Reshaping a minibinder against a ubiquitin-like domain

Target, from a ubiquitin-like domain-containing protein of jawed vertebrates: MGKIYQVIVLGMKGEKLSIDVAQSEKEFNETTVLILKRKVLERIPGAELGNEPEELRLLFANKQLEDEKILSHYEIRDKSSIMLVVRLPGGTGAQ

Starting minibinder, 82 residues: SEEEKKELLEELKEQVKELIKFYKKLKKKSKNKRKLRILKIYIIELKRAIKNEDIKRVFRVYTKFMDLQEEVEEEIEAEENQ

Predicted complex (target, then binder):
Amino acid sequence: MGKIYQVIVLGMKGEKLSIDVAQSEKEFNETTVLILKRKVLERIPGAELGNEPEELRLLFANKQLEDEKILSHYEIRDKSSIMLVVRLPGGTGAQ
Amino acid sequence: SEEEKKELLEELKEQVKELIKFYKKLKKKSKNKRKLRILKIYIIELKRAIKNEDIKRVFRVYTKFMDLQEEVEEEIEAEENQ
Repeated sequence: MGKIYQVIVLGMKGEKLSIDVAQSEKEFNETTVLILKRKVLERIPGAELGNEPEELRLLFANKQLEDEKILSHYEIRDKSSIMLVVRLPGGTGAQ
Repeated sequence: SEEEKKELLEELKEQVKELIKFYKKLKKKSKNKRKLRILKIYIIELKRAIKNEDIKRVFRVYTKFMDLQEEVEEEIEAEENQ
């Protein structure tokens, strides 16, 4: 009877991914950003987003998500949209 | 598809609305007029990028906004702890 709690991940190449996170609100709220990043990497074909969770940047509203924080820290709810940015070369421009 | 792109743009518009709300809060607390002006310019660029359907530019400018607003927040917190 459980509802599946999800986040929607939006990517730079126009991706829109529904990521299954948990089957209860409690489990969803206590999910760490690191776990979410791992779930994102499981859904992306190839290595286009990088190979390690630390290489992903997740943005929600005015916050950059830290790996050790739980989703409820950021008030992320079921079906919240989260922006995914992959590490950019040089940080200042294309090299 | 074109429908998926429009849905993504609508979701990005919602995220930008949240940034605008936060910008207004920073404007009330920060005395750093230069950084506030730059944050406002980023908001204008975000709206233009969404209108032009330039998804990559939305993400890039959004990230610049987030990095700068973090600096402004740190300055406000330092001032409040004085």

The site combined a hydrophobic patch on the target's strands (L10, L59, M83 and V85) with loops carrying M12 and F60 to Q64. Target K16 and R57 offered positive charges, and target S81 a hydrogen-bonding partner. The binder met this surface with helices 1 and 3. Binding was never measured, so every structure and outcome here is a computed prediction.

Each candidate was built from the current lead, the best design so far, and compared with it. Target residues are labelled as such below, and all others belong to the binder.

For this binder, K56->E was predicted to help binding. On helix 3, the lysine had only grazed target M12, whereas the glutamate rested against it, although F59 lost contact with target L84. Either the closer fit or the removal of a positive charge may have helped. This candidate became the current lead.

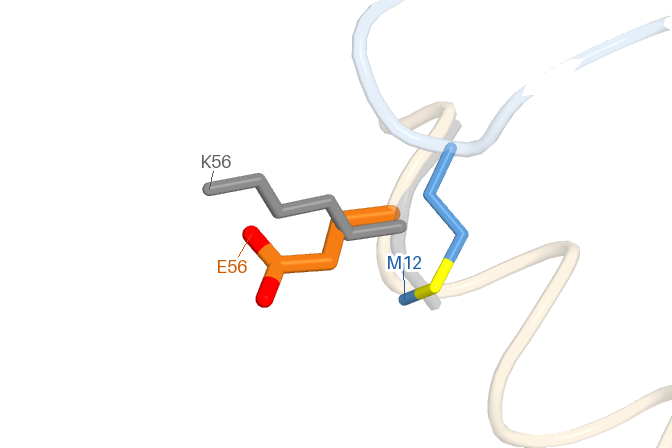
K56->E beside target M12, with the old side chain in gray, the new one in orange and the target's residues in blue. In every panel, a dashed line is a polar contact in that particular model; the discussion ignores those that don't recur across predictions.

The expected effect of F59->L on affinity was strongly detrimental. From helix 3, the phenylalanine had covered target L10, G11, M12 and M83, and with leucine the binder could not be placed reliably. Leucine is also hydrophobic, so the patch probably needed the breadth of the flat ring. The swap was dropped.

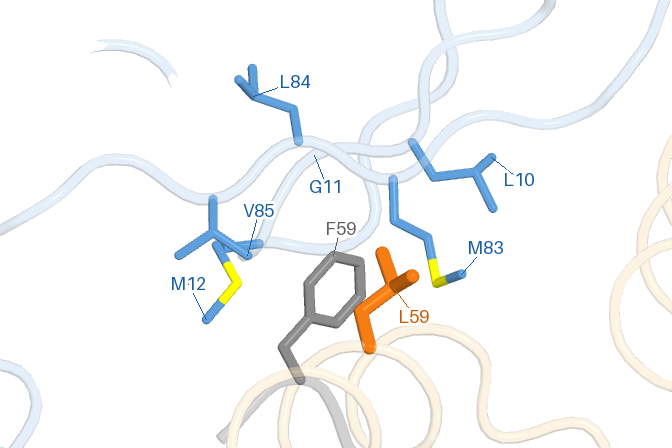
F59->L with target L10, G11, M12 and M83 to V85.

The modelled affinity conferred by E11->Q with I55->M trailed far behind that of the current lead. E11 on helix 1 had hydrogen-bonded to target S81, and I55 on helix 3 had leaned on target M12. Both swaps were chemically mild, yet no dependable binding arrangement emerged, and neither could be blamed alone.

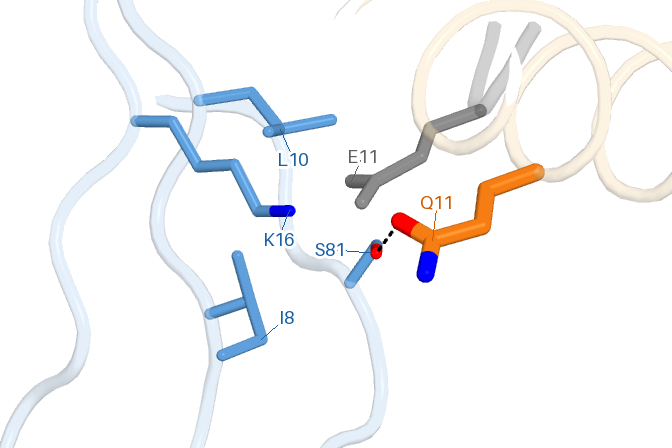
E11->Q with target I8, L10, K16 and S81.

Computed against the current lead, F22->Y with E56->A was positive for binding. On helix 1, tyrosine lay against target N62 as phenylalanine had, while alanine gave up most of the contact with target M12. A hydroxyl may suit the polar loop, but the contacts did not explain the gain. Close packing at position 56 appeared dispensable, and both swaps were carried forward.

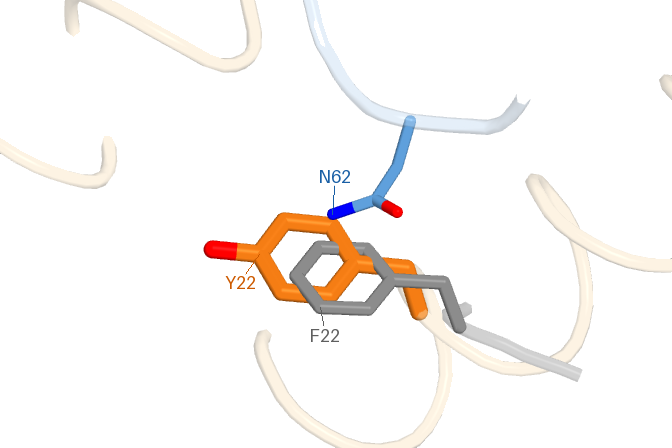
F22->Y beside target N62.

Predicted affinity following E11->F and Y62->G turned out far lower, with no trustworthy model of the complex. Y62 on helix 3 had done two jobs, covering target L59 and M83 and hydrogen-bonding to the backbone of target A61. Glycine has no side chain for either and tends to weaken helices, while phenylalanine could not replace the E11 bond to target S81. Any of these losses may have contributed.

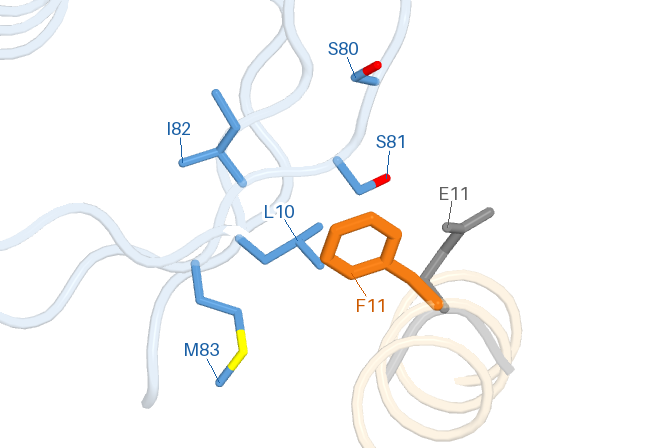
E11->F, laid onto the earlier design's pose, with target L10 and S80 to M83.

Together, Y62->E and Q69->A were expected to hinder binding severely, and the binder's position became uncertain. Glutamate put a charge where the ring had met hydrophobic target L59 and M83. The pair also removed the helix 3 side chains that had bonded to the backbone of target A61 and N62, plausibly releasing that loop.

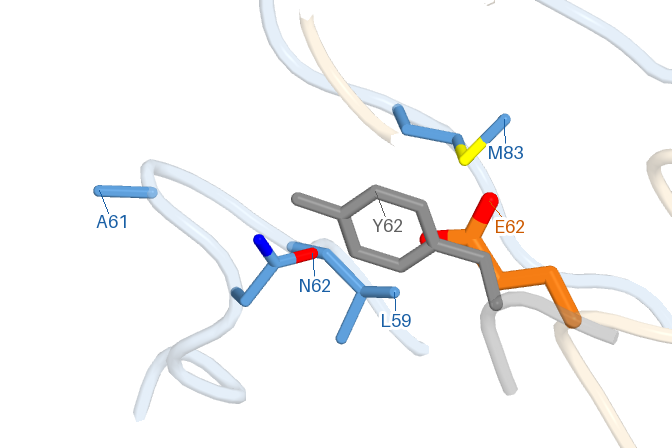
Y62->E with target L59, A61, N62 and M83.

The computed effect of L12->Q with Y22->Q was highly detrimental to affinity. On helix 1, L12 had touched target M83, and Y22 had lain against target N62. No convincing docking remained, perhaps because flexible, polar glutamine was a poor substitute for a hydrophobic side chain, a ring, or both.

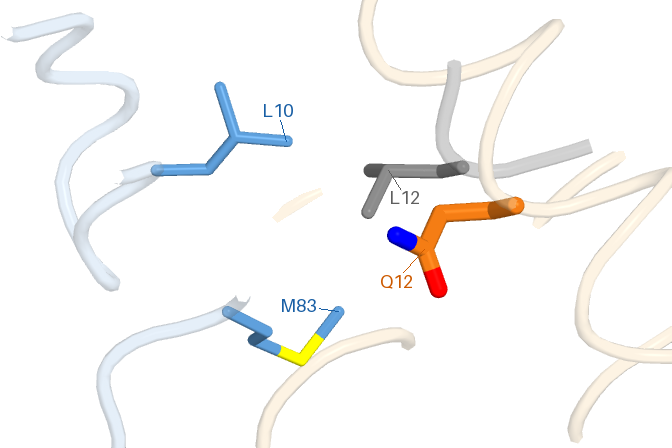
L12->Q with target L10 and M83.

With E11->D and I55->A, predicted affinity fell far short of the current lead's. The shorter aspartate traded the hydrogen bond to target S81 for a salt bridge with target K16. Alanine lost the isoleucine's hold on target M12 and G14, and M66 parted from target Q64. The new charge pair apparently could not make up for what was lost.

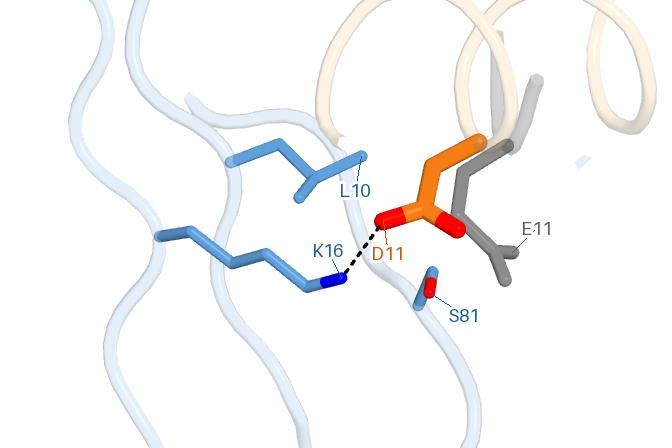
E11->D with target L10, K16 and S81.

Modelled against the current lead, E11->D with F59->I was strongly negative for binding. The binder adopted a different pose, with D11 paired to target R57. I59 lay on target L59, F60 and A61, having left the ring's patch around target L10, M12 and M83. This suggested that one or both original residues helped set the binder's position.

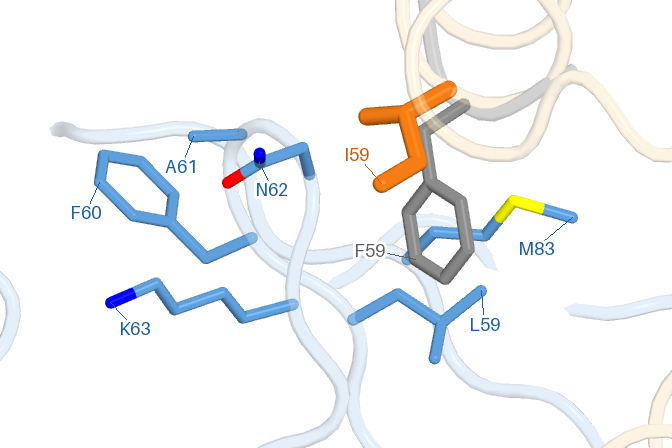
F59->I, with the old binder laid onto the new pose, near target L59 to K63 and M83.

Binding affinity following E4->L and E18->A turned out higher in the prediction. Both sat on helix 1. E4 had lacked a lasting contact, but leucine settled against target K16, whose long hydrocarbon stem can offer a packing surface. Alanine kept the contact with target A61 using a smaller, uncharged side chain. Either could have supplied the gain, and both entered the current lead.

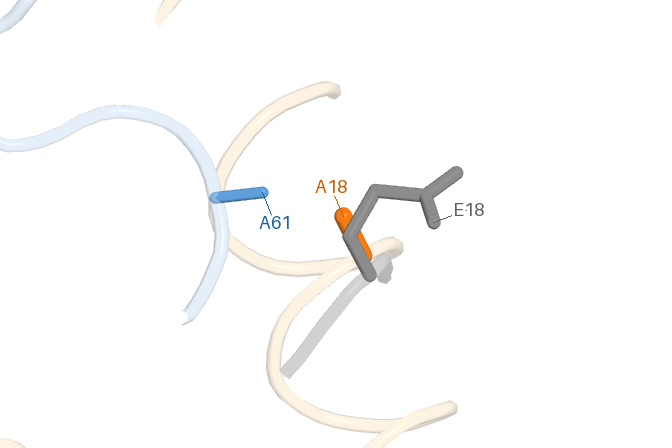
E18->A beside target A61.

For this binder, L8->V was computed to help binding. On helix 1, leucine had reached target L10 and G14. Valine touched only target L10, but L12, one turn along, now met that residue too. Trimming one side chain may have let its neighbour sit closer, and the swap was kept.

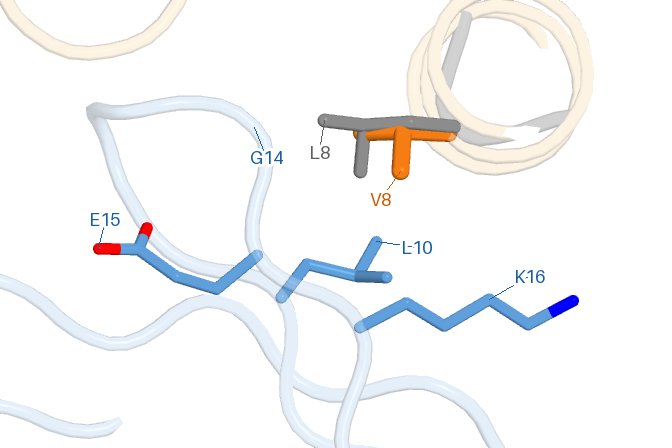
L8->V with target L10, G14, E15 and K16.

The predicted effect of E7->G with L12->M was very detrimental to affinity. Glycine removed the salt bridge from helix 1 to target K16, and L4 lost that lysine as well. Methionine retained target M83 but not target L10. The start of the helix seemed to lose its grip, though the two swaps' effects could not be separated.

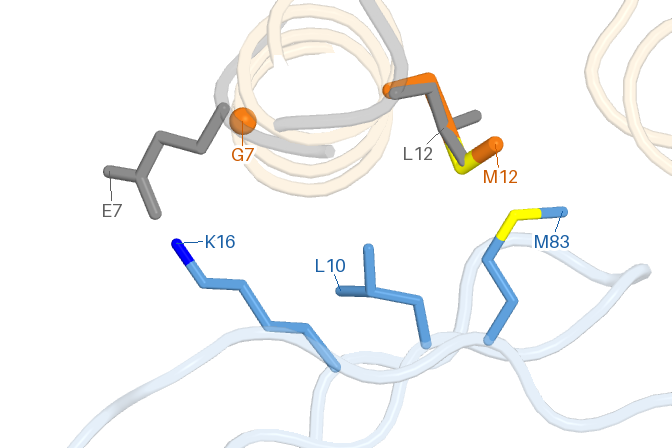
L12->M and E7->G with target L10, K16 and M83.

The affinity expected from F59->I with E70->Q lagged far behind the current lead's. Isoleucine touched target M12 and V85 but gave up target L10, G11 and M83, while V8 gained target K16. Position 70 on helix 3 had no stable partner before or after. The missing ring was therefore the likelier cause, in line with the result for F59->L.

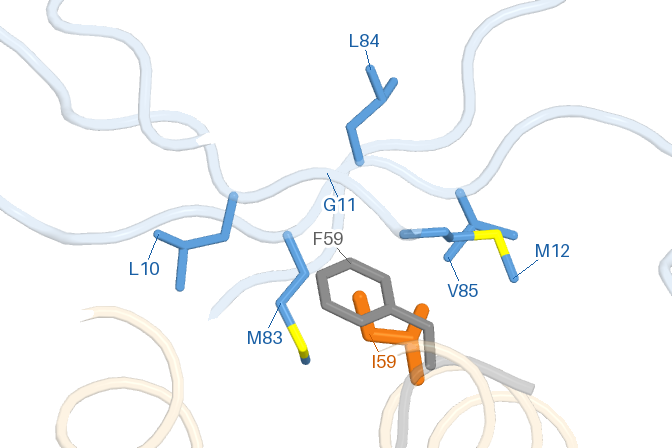
F59->I with target L10, G11, M12 and M83 to V85.

Computed against the current lead, Q15->F was negative for binding. From helix 1, glutamine had hydrogen-bonded to the backbone of target A61 and S81 while touching target M83. The ring contacted target F60, S81, I82 and M83 but could not form those bonds. V8 and L12 also lost target L10, and E11 no longer nestled against target S81. Added hydrophobic bulk seemed a poor trade for well-placed polar bonds.

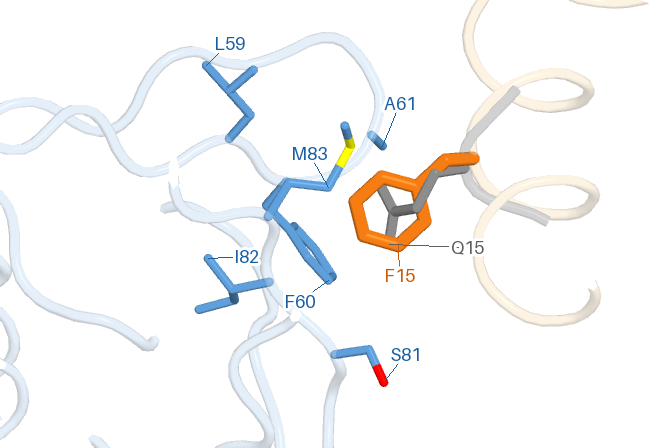
Q15->F with target L59 to A61 and S81 to M83.

Modelled affinity after L19->N and Q69->T came out much lower. L19 on helix 1 had rested on target N62, whereas asparagine bonded to the backbone of target A61. Threonine lost the bond to the backbone of target N62. D67 gained a hydrogen bond to target Q64, but V8 and L12 left target L10. The lost contacts probably outweighed the new bonds.

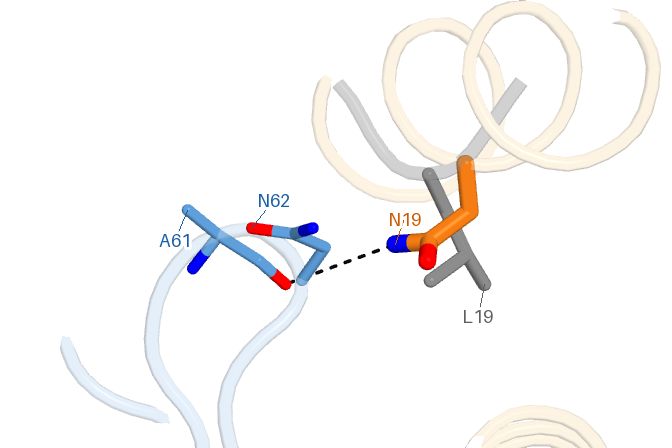
L19->N with target A61 and N62.

On its own, Q69->E was predicted to hinder binding. Glutamate only brushed target N62, and M66 lost target Q64. Glutamine's amide can donate a hydrogen bond to a backbone carbonyl, whereas the similarly sized, charged glutamate cannot, which likely explained the decline.

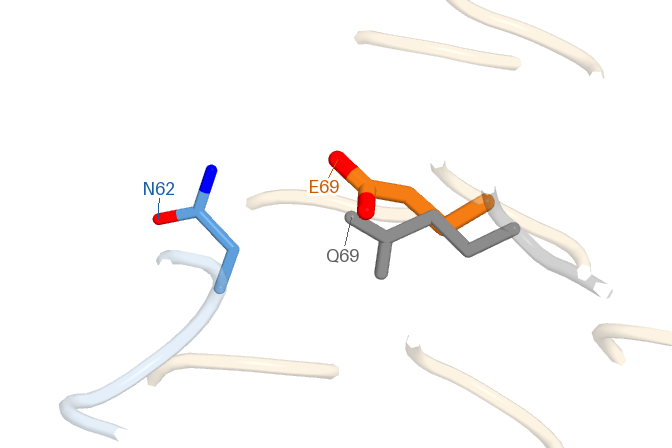
Q69->E beside target N62.

The modelled effect of Y62->L with T63->G was sharply detrimental to affinity. Leucine kept target M83 but lost target L59 and the bond to target A61, while V8 and L12 slipped off target L10. Position 63 only skimmed the target before and after, though glycine may have loosened helix 3. A plain hydrophobic side chain reproduced just part of the tyrosine's role.

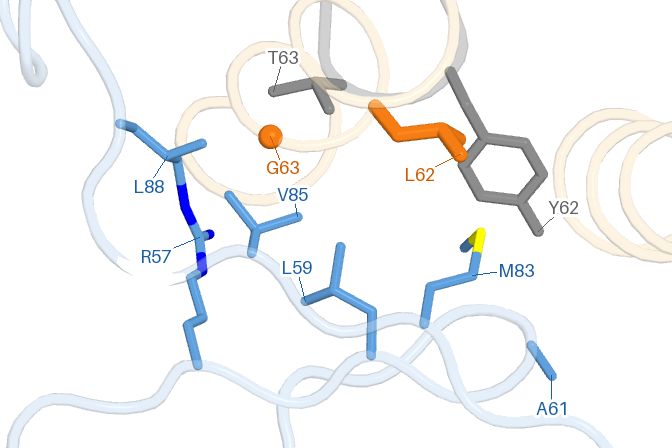
Y62->L and T63->G with target R57, L59, A61, M83, V85 and L88.

The computed affinity conferred by L19->A trailed the current lead's by a wide margin. Alanine scarcely reached target N62, Y62 lost its bond to the backbone of target A61, and M66 lost target Q64. The leucine's bulk thus appeared to support the way helix 3 met this loop, in addition to making its own contact.

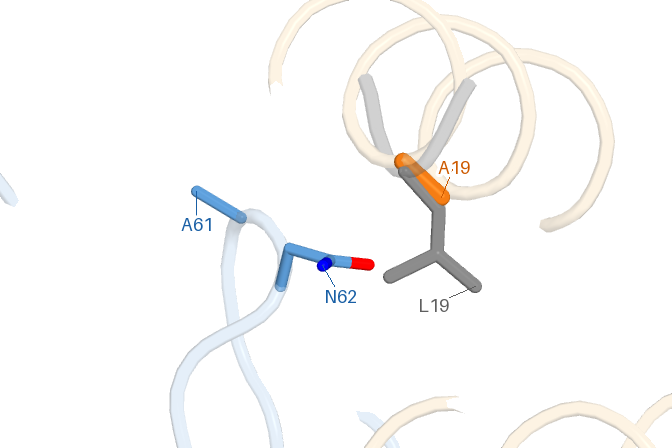
L19->A with target A61 and N62.

The best design overall was the candidate that added L8->V, and it was predicted to bind far better than the starting minibinder. Its net changes were E4->L, L8->V, E18->A, F22->Y and K56->A, the last by way of glutamate.

Final sequence: SEELKKEVLEELKEQVKALIKYYKKLKKKSKNKRKLRILKIYIIELKRAIKNEDIARVFRVYTKFMDLQEEVEEEIEAEENQ

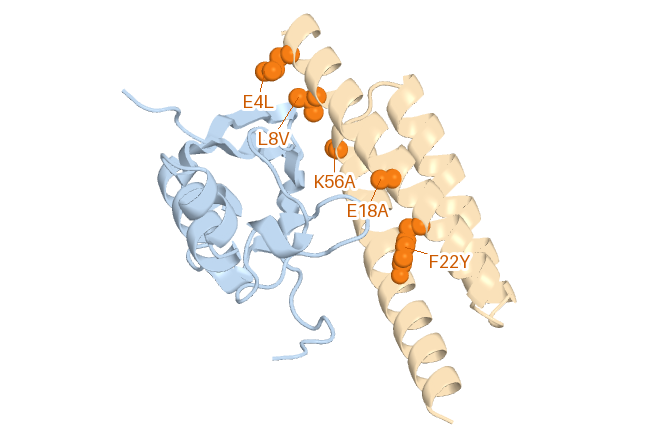
The final complex, with the target in pale blue, the binder in pale orange and side chains that differ from the start as orange spheres.

Against this target, the predictions favored two aromatic anchors on helix 3: F59 spread over target L10, G11, M12 and M83, and Y62 covering target L59 and M83 while bonding to target A61. They also favored leucine's bulk at position 19, against target N62, and glutamines at 15 and 69 to bond with the target's backbone. Single swaps supported F59, L19, Q15 and Q69. The evidence came only from paired swaps for Y62, for hydrophobic L12 and I55, and for glutamates at 7 and 11, facing target K16 and S81 respectively.

Predicted gains came from around this core, with valine at 8, no lysine at 56 and, in paired swaps, leucine at 4, alanine at 18 and tyrosine at 22. The predictions argued against shrinking the anchors, putting polar residues or glycine in place of hydrophobic contacts, and giving up hydrogen bonds to the target's backbone for extra bulk or charge.